# Fitting a minibinder to a pentatricopeptide repeat protein

A protein surface that mixes oily side chains with charged ones poses two problems. A binder has to cover the leucines, methionines and aromatic rings closely enough to exclude water, while leaving the nearby lysines and arginines either solvated or paired with a polar partner. That is the situation at this largely helical site on a pentatricopeptide repeat-containing protein from *Salvia splendens*.

The target sequence, possibly one domain of the full protein: MMEVYDWIEDYGSPDACTYNIMINAFCVMIDLVSARKVFDEMLRRGVEPNVVTFGTLINGLCANLELDAAFNLKRMMERDFKIRPNAHIYVGLMKGLCRVFRLDEAIGASFKANRKGEVSGLLEEMRGNGCKPDTVTYNATDISTL

The starting design, a 73-residue minibinder: MTPEEILEAKAEEIDRLFEEFAKKSDSTGGRIFVDVFKELLDQLPVDDEEDRQEAYRIASETLRDLLAAIDDS

Predicted complex (target, then binder):
């Protein structure tokens, strides 16, 4: 709740590297809510996210089957921050895509039915079909949408 | 082989894996999966050839692992 603010006050004015370390630690702990809160605090403090910031969050989300949230962050990094994803991010997304598809098949769920809102929209955007998603909010509750 | 020839061989291997995948999963969901996977692969950055080669290798391994998992299900 206020623990992130207290930690930051004790360590002065963190730079992007410090925020990225904190985000990674929460991702390793599988505390994606706290990882997102650190990212939101980074933005509030005016510290600019970089490719490592987004890569850490996106790969953490993919490893935890939060595929829709991962693609939303990729859109934010490209559109709002004008940062190109690196190969590591694309590999993480491909791995996440395979894991989610396998789980959907194993439980008899249709991959299309479970993912069509986010994945289909991404595909249209990636192919340049002219369909653009609405402005995505980056509030602390993005993870809860999955 | 040149780096370009190696990459082309990996791309051809991935295409063969997609064909095998289509035989095992001919649903609309399977087609969307292939389309998204191909688009991610096509959007890989081209400015570092070593990273690109490694990404194609990992993509091939990842897709092969998925095919094996589907067979075991």
């Amino acid at each position: 709740m206020m623990e992130v603010y207290d930690w930051i006050e004790d360590y002065g004015s963190p730079d992007a590297c410090t925020y990225n370390i904190m985000i990674n630690a929460f991702c390793v702990m599988i505390d994606l809510v706290s990882a997102r809160k650190v990212f939101d605090e980074m933005l509030r403090r005016g510290v600019e996210p970089n490719v490592v910031t987004f890569g850490t969050l996106i790969n953490g989300l993919c490893a935890n089957l939060e595929l829709d949230a991962a693609f939303n962050l990729k859109r934010m990094m490209e559109r709002d921050f004008k940062i190109r994803p690196n190969a590591h991010i694309y590999v993480g997304l491909m791995k996440g895509l395979c894991r989610v598809f396998r789980l959907d098949e194993a439980i008899g769920a249709s991959f299309k039915a479970n993912r069509k809102g986010e994945v289909s929209g991404l595909l249209e955007e990636m192919r340049g079909n002219g369909c653009k998603p609405d402005t995505v909010t980056y509030n602390a509750t993005d993870i809860s949408t999955l | 082989m040149t780096p370009e020839e190696i990459l082309e061989a990996k791309a051809e291997e991935i295409d063969r894996l997609f064909e095998e995948f289509a035989k095992k999963s001919d649903s609309t969901g399977g087609r969307i999966f292939v389309d998204v996977f191909k688009e991610l692969l096509d959007q890989l950055p081209v400015d570092d050839e070593e990273d690109r080669q490694e990404a194609y290798r990992i993509a091939s391994e990842t897709l092969r692992d998925l095919l094996a998992a589907i067979d075991d299900s």

The binder's second helix lies across target residues Tyr90, Met94, Leu97 and Leu123, and its third runs past Val91, Cys98 and Arg102. Each variant is built from the working design, the best so far, and compared with it. All structures and effects here come from computational prediction, and none is measured.

## F33L and L41M

All told, the variant with F33L and L41M is predicted to bind much more weakly. In the binder's second helix, Phe33 reaches target residues Leu97, Cys98, Phe101 and Phe111, whereas leucine keeps only Leu97 and Phe101. Met41 makes fuller contact with the target's Met94 than Leu41 does. The lost ring is a plausible culprit, but this pair cannot separate the two effects.

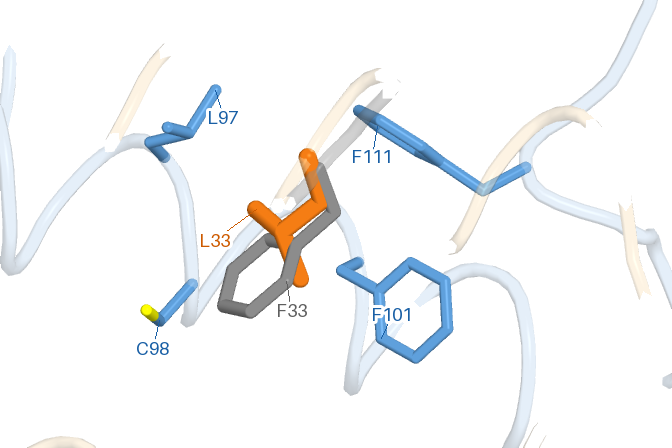
F33L beside target Leu97, Cys98, Phe101 and Phe111, with the old side chain gray, the new one orange and the target's residues blue. The close-ups each come from a single predicted structure, whose polar contacts are dashed; only those that persist from model to model count as bonds in the text.

## F37M

The predicted effect of F37M on binding is strongly detrimental. One helical turn past Phe33, methionine touches the same target residues as Phe37: Met94, Leu97 and Cys98. Other contacts rearrange, and the salt bridge from binder Asp47 to target Arg84 disappears. A flexible chain may support this interface less well than a broad, rigid ring.

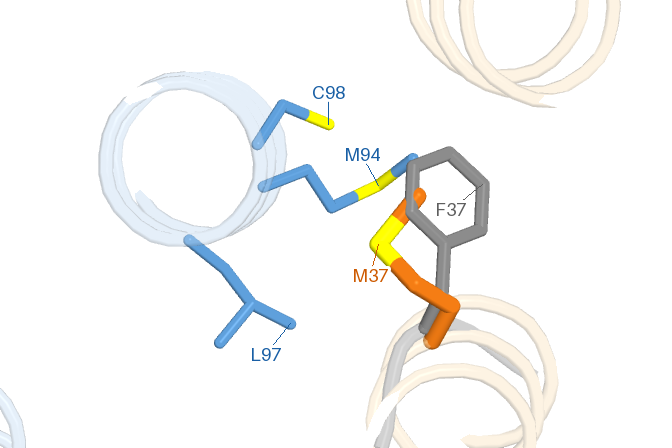
F37M with target Met94, Leu97 and Cys98.

## G29E

Adding G29E to the binder should make binding far weaker. Gly29, in the second helix, only grazes the target's Phe101, Phe111 and Lys112. Glutamate rests against Lys112 without forming a salt bridge, while the binder's third helix loses contacts with Lys95, Cys98 and Arg102. The added side chain may disturb how the helices sit.

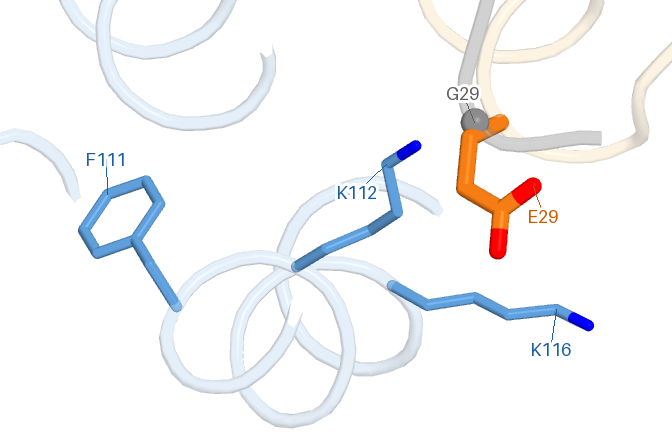
G29E near target Phe111, Lys112 and Lys116.

## Q43Y

Computationally, the binder carrying Q43Y compares very unfavorably with the working design. At the end of the second helix, Gln43 lies against target Tyr90 and Met126, hydrogen bonding to the former and to the backbone of the latter. The tyrosine variant has no reliable predicted placement, possibly because a ring cannot reproduce the bonding geometry of glutamine's amide.

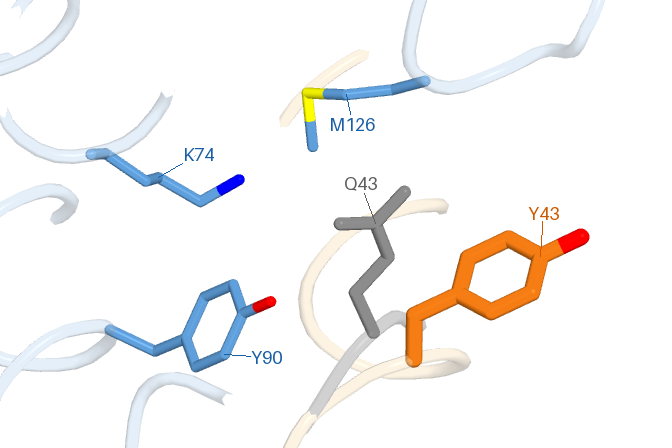
Q43Y, overlaid on the earlier design's pose, with target Lys74, Tyr90 and Met126.

## Q43W

With Q43W, modelled binding drops sharply, and again the binder's position is uncertain. Tryptophan can donate a hydrogen bond, but it is bulky and lacks glutamine's accepting oxygen. The two aromatic substitutions suggest that the space by target Tyr90 and Met126 suits a slender polar group.

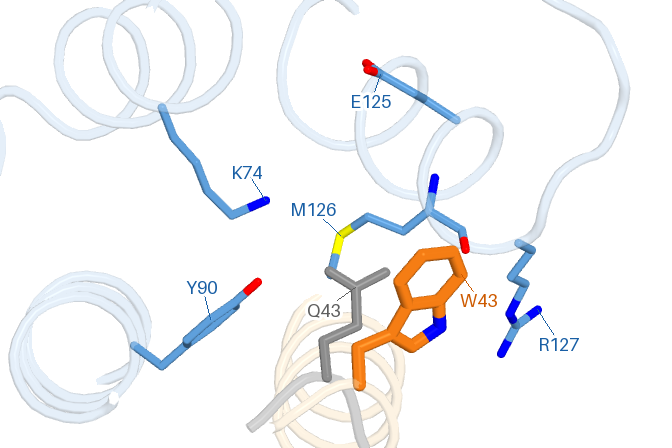
Q43W, overlaid on the earlier design's pose, with target Tyr90, Glu125, Met126 and Arg127.

## F21M and A59V

Together, F21M and A59V are predicted to weaken binding greatly. Phe21, in the first helix, meets the target's Phe101, but methionine finds no steady partner. In the third helix, valine only brushes target Met94, against which the smaller Ala59 sits well. The whole binder shifts, and either lost aromatic contact or added bulk could be responsible.

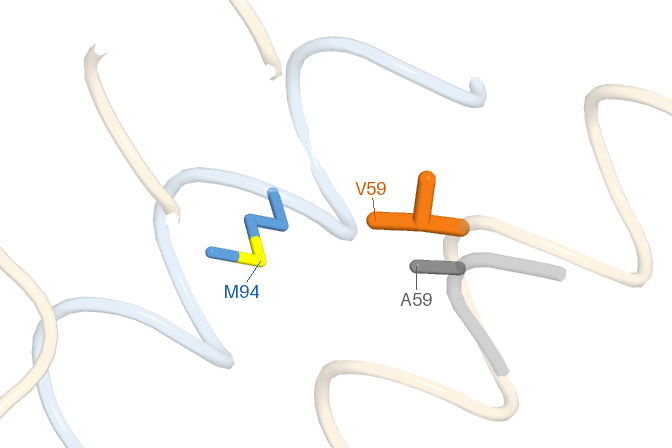
A59V beside target Met94, with the old binder overlaid on the new pose.

## F33E

The computed effect of F33E is heavily unfavorable, and no dependable arrangement of the complex emerges. The substitution puts a carboxylate where the binder's ring covers target Leu97, Cys98, Phe101 and Phe111. Burying it would probably cost its hydration while also giving up the nonpolar packing.

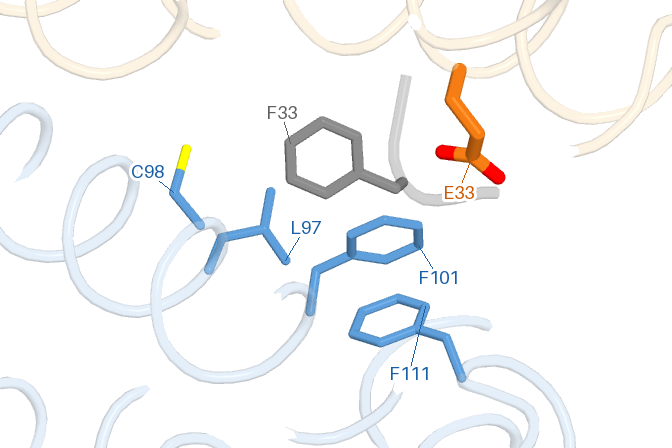
F33E, overlaid on the earlier design's pose, with target Leu97, Cys98, Phe101 and Phe111.

## G29V

Introducing G29V should loosen binding considerably. Valine makes firmer contact with the target's Phe101 than glycine does, but binder Leu66 loses target Cys98, as it does with G29E. Since a charged and a nonpolar replacement both fare poorly, the likely issue is room for a side chain, or a backbone shape that favors glycine.

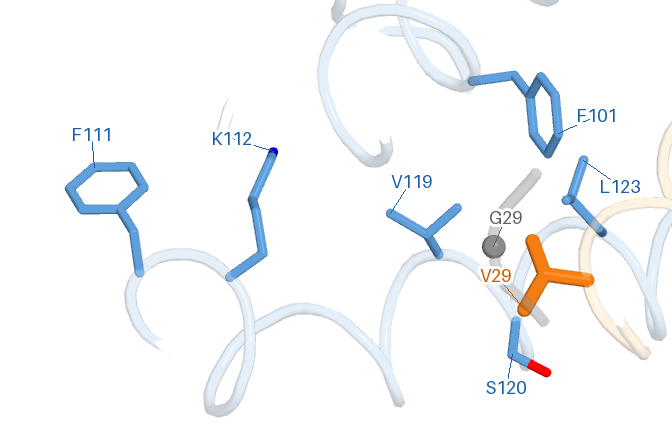
G29V near target Phe101, Phe111, Lys112 and Val119.

## E39L and P45R

In the prediction, the binder with E39L and P45R falls far behind the working design and cannot be placed with confidence. Glu39, in the second helix, lies against target Leu123 and Met126, while Pro45, in the following loop, meets Asn86, Ala87 and Tyr90. One substitution removes a charge near the target's Arg127, and the other may loosen the loop. Their contributions remain entangled.

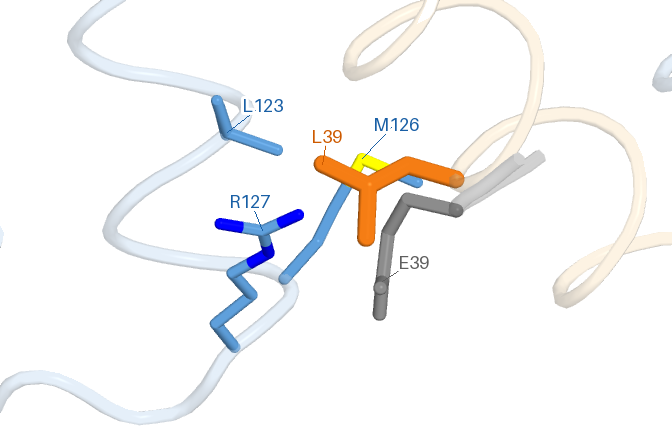
E39L, overlaid on the earlier design's pose, with target Leu123, Met126 and Arg127.

## F21L and A69V

With F21L and A69V, modelled binding falls steeply. Phe21 touches target Phe101, and Ala69, late in the third helix, touches Arg102, but neither replacement holds a steady contact. Both variants lacking Phe21 do badly, which hints that its ring matters, although each carries a second substitution.

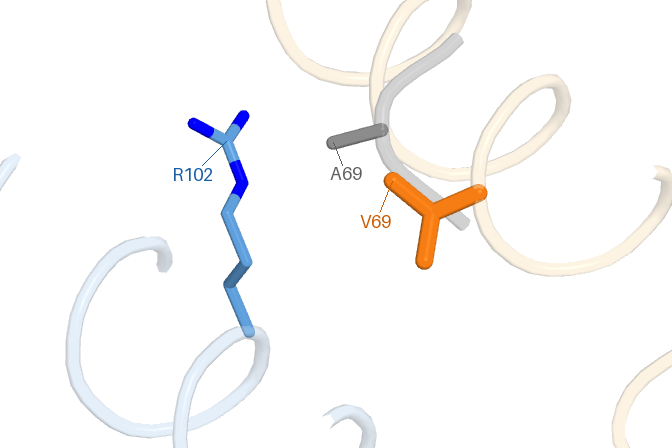
A69V beside target Arg102.

## L40F

Overall, the L40F variant is expected to bind much less tightly, and its docking is unresolved. Leu40 projects from the second helix into a pocket formed by target Phe71, Tyr90, Leu93, Met94 and Met126. Phenylalanine is suitably hydrophobic, so its larger, flatter shape is the likely problem.

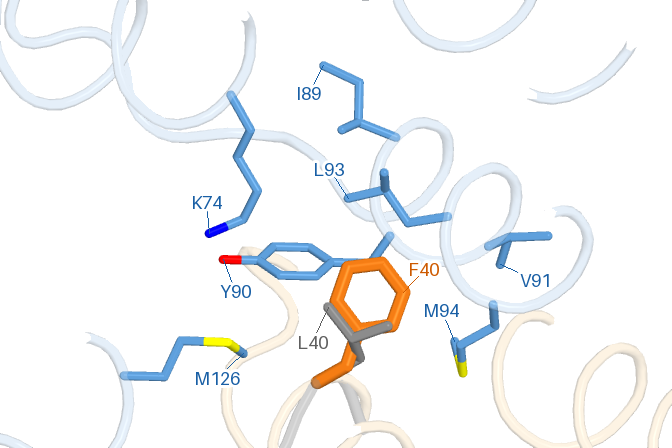
L40F, overlaid on the earlier design's pose, with target Tyr90, Leu93, Met94 and Met126.

## F33Y and F37I

The combined effect of F33Y and F37I on predicted binding is severely detrimental. Tyr33 gains a hydrogen bond to target Asp104 and contacts with Val100 and Val119, but leaves Cys98 and Phe111. Ile37 keeps only Met94, giving up Leu97 and Cys98. The new bond apparently cannot offset the altered packing, though neither substitution can be blamed individually.

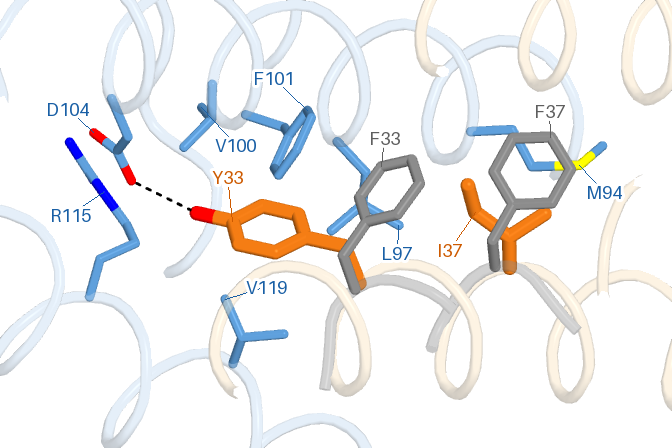
F33Y and F37I with target Met94, Leu97, Phe101 and Asp104.

## L66V

Adding L66V to the binder should make binding tighter. This third-helix position touches target Cys98, Phe101 and Arg102 with either side chain, and binder Thr62 loses its contact with Lys95, so the contacts do not explain the gain. The shorter valine may simply fit more comfortably. L66V joins the working design.

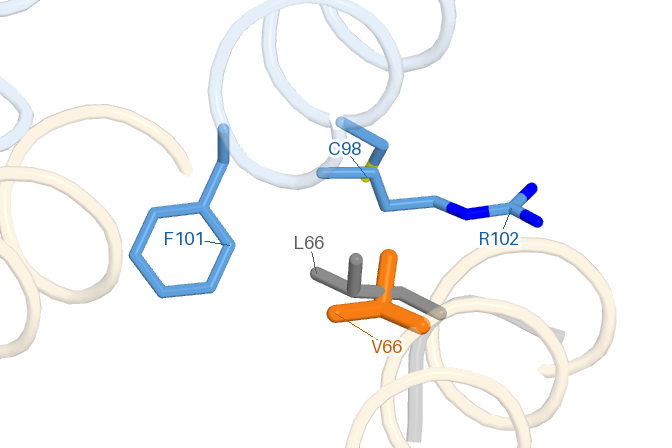
L66V with target Cys98, Phe101 and Arg102.

## F33L with Val66 in place

Computationally, the binder carrying F33L alone does far worse than the working design, and its placement becomes uncertain. This time no other substitution shares responsibility. Leucine is hydrophobic but presumably too small to replace the ring across target Leu97, Cys98 and Phe101.

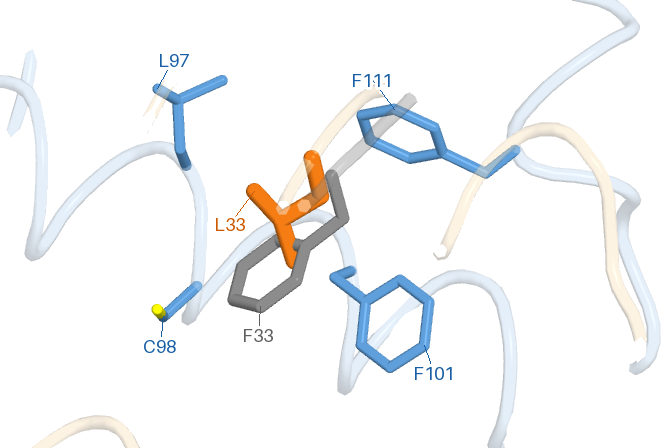
F33L with target Leu97, Cys98, Phe101 and Phe111.

## A59R

With A59R, predicted binding drops markedly and no trustworthy complex forms. Ala59 now only skims the target's Met94, yet a light contact need not mean spare room. A long, charged arginine may crowd this nonpolar spot, which would also be consistent with the earlier variant containing A59V.

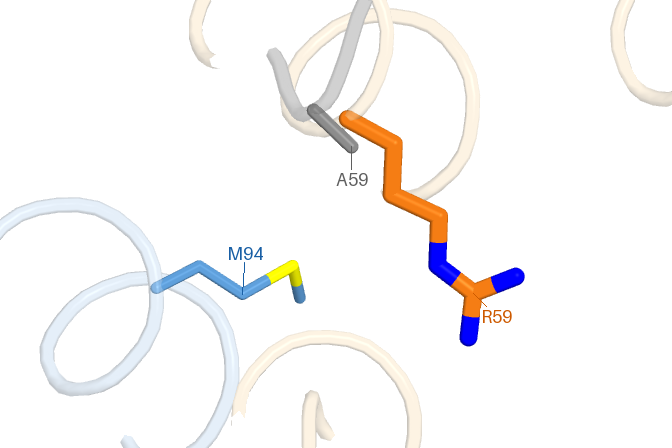
A59R, overlaid on the earlier design's pose, beside target Met94.

## V36I and T62L

All told, the variant with V36I and T62L is predicted to bind more strongly. In the second helix, Ile36 keeps target Leu97 and trades Leu123 for Val119. In the third, Thr62 touches only Cys98, whereas leucine spans Met94, Lys95 and Cys98. Extra nonpolar surface plausibly fills gaps, though the credit cannot be divided. Both substitutions enter the working design.

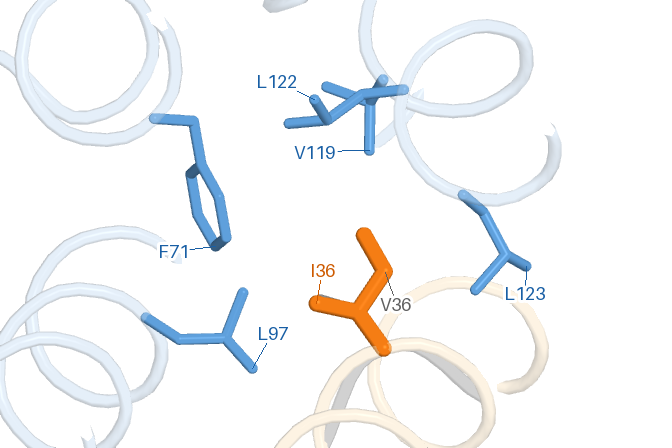
V36I among target Phe71, Leu97, Val119 and Leu123.

## F33L and L62I

The modelled effect of F33L with L62I is strongly unfavorable, leaving the binder without a convincing position. Phe33 covers target Leu97, Cys98 and Phe101, and Leu62 covers Met94, Lys95 and Cys98. Isoleucine branches closer to the backbone and might fit differently, but F33L is already costly alone, so this says little about L62I.

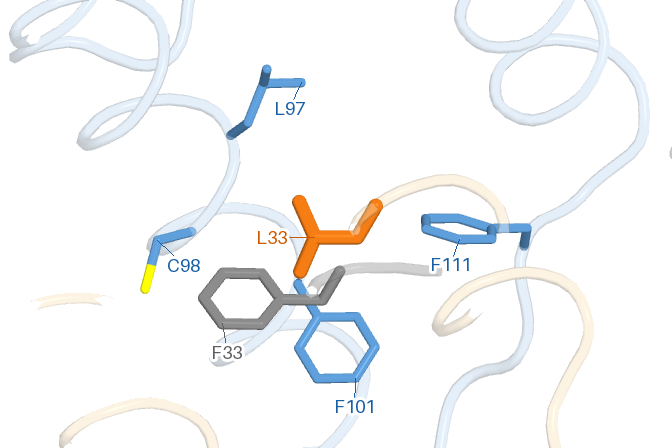
F33L beside target Leu97, Cys98, Phe101 and Phe111.

## D65E

Adding D65E should leave binding about the same. Asp65, in the third helix, hardly reaches the target's Arg102, and the longer glutamate forms a salt bridge with it. Competition from water and the cost of ordering two flexible side chains may cancel the benefit. The working design keeps Asp65.

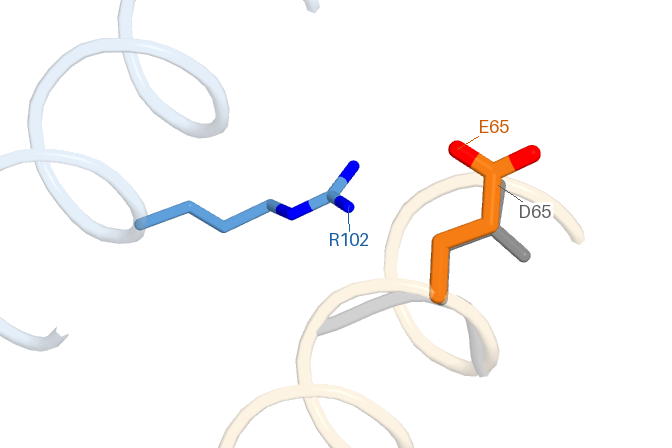
D65E beside target Arg102.

## F33L with Ile36, Leu62 and Val66 in place

Computationally, this F33L variant binds far less well than the working design. Leucine retains target Leu97 and Phe101 but loses Cys98. Binder Ile36 picks up Met126, while Glu39 loses packing against Leu123 and Arg127. The larger neighbors at positions 36 and 62 apparently cannot make up for the missing ring.

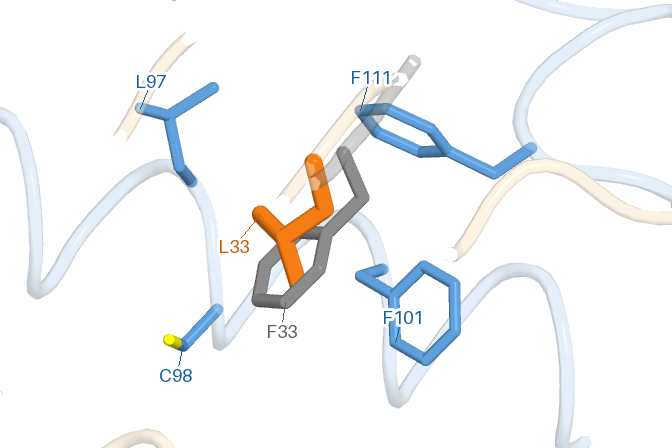
F33L against target Leu97, Cys98, Phe101 and Phe111.

## What this target wants from a binder

The best design carries V36I, T62L and L66V: MTPEEILEAKAEEIDRLFEEFAKKSDSTGGRIFVDIFKELLDQLPVDDEEDRQEAYRIASELLRDVLAAIDDS

Its interface is confidently modelled, and it is predicted to bind better than the start.

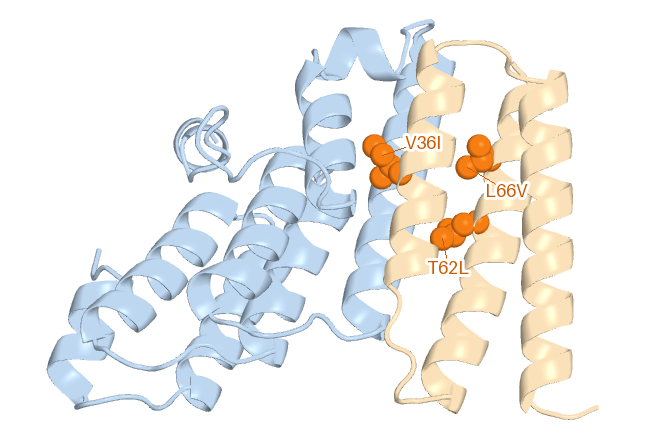
The final complex, with the target pale blue, the binder pale orange and side chains that differ from the start as orange spheres.

The predictions favor a closely fitted hydrophobic core on the binder's second helix: phenylalanines at 33 and 37 over target Leu97 and Cys98, and leucine at 40 in the pocket by Tyr90 and Met94. At the edge they favor glutamine at 43, hydrogen bonded to target Lys74, Tyr90 and the Met126 backbone. Around that core they prefer aliphatic side chains of the appropriate size: valine at 66, and isoleucine at 36 together with leucine at 62.

Binder positions 29 and 59 appear best left as glycine and alanine. Phe21, Glu39, Pro45 and Ala69 also contact the target and seem worth keeping, although they are tested only in paired substitutions. The predictions argue against replacing the core rings with aliphatic chains, putting rings at 40 or 43, and adding charge against the nonpolar patch. A new contact alone is a poor guide, since even a salt bridge to target Arg102 leaves computed binding about the same.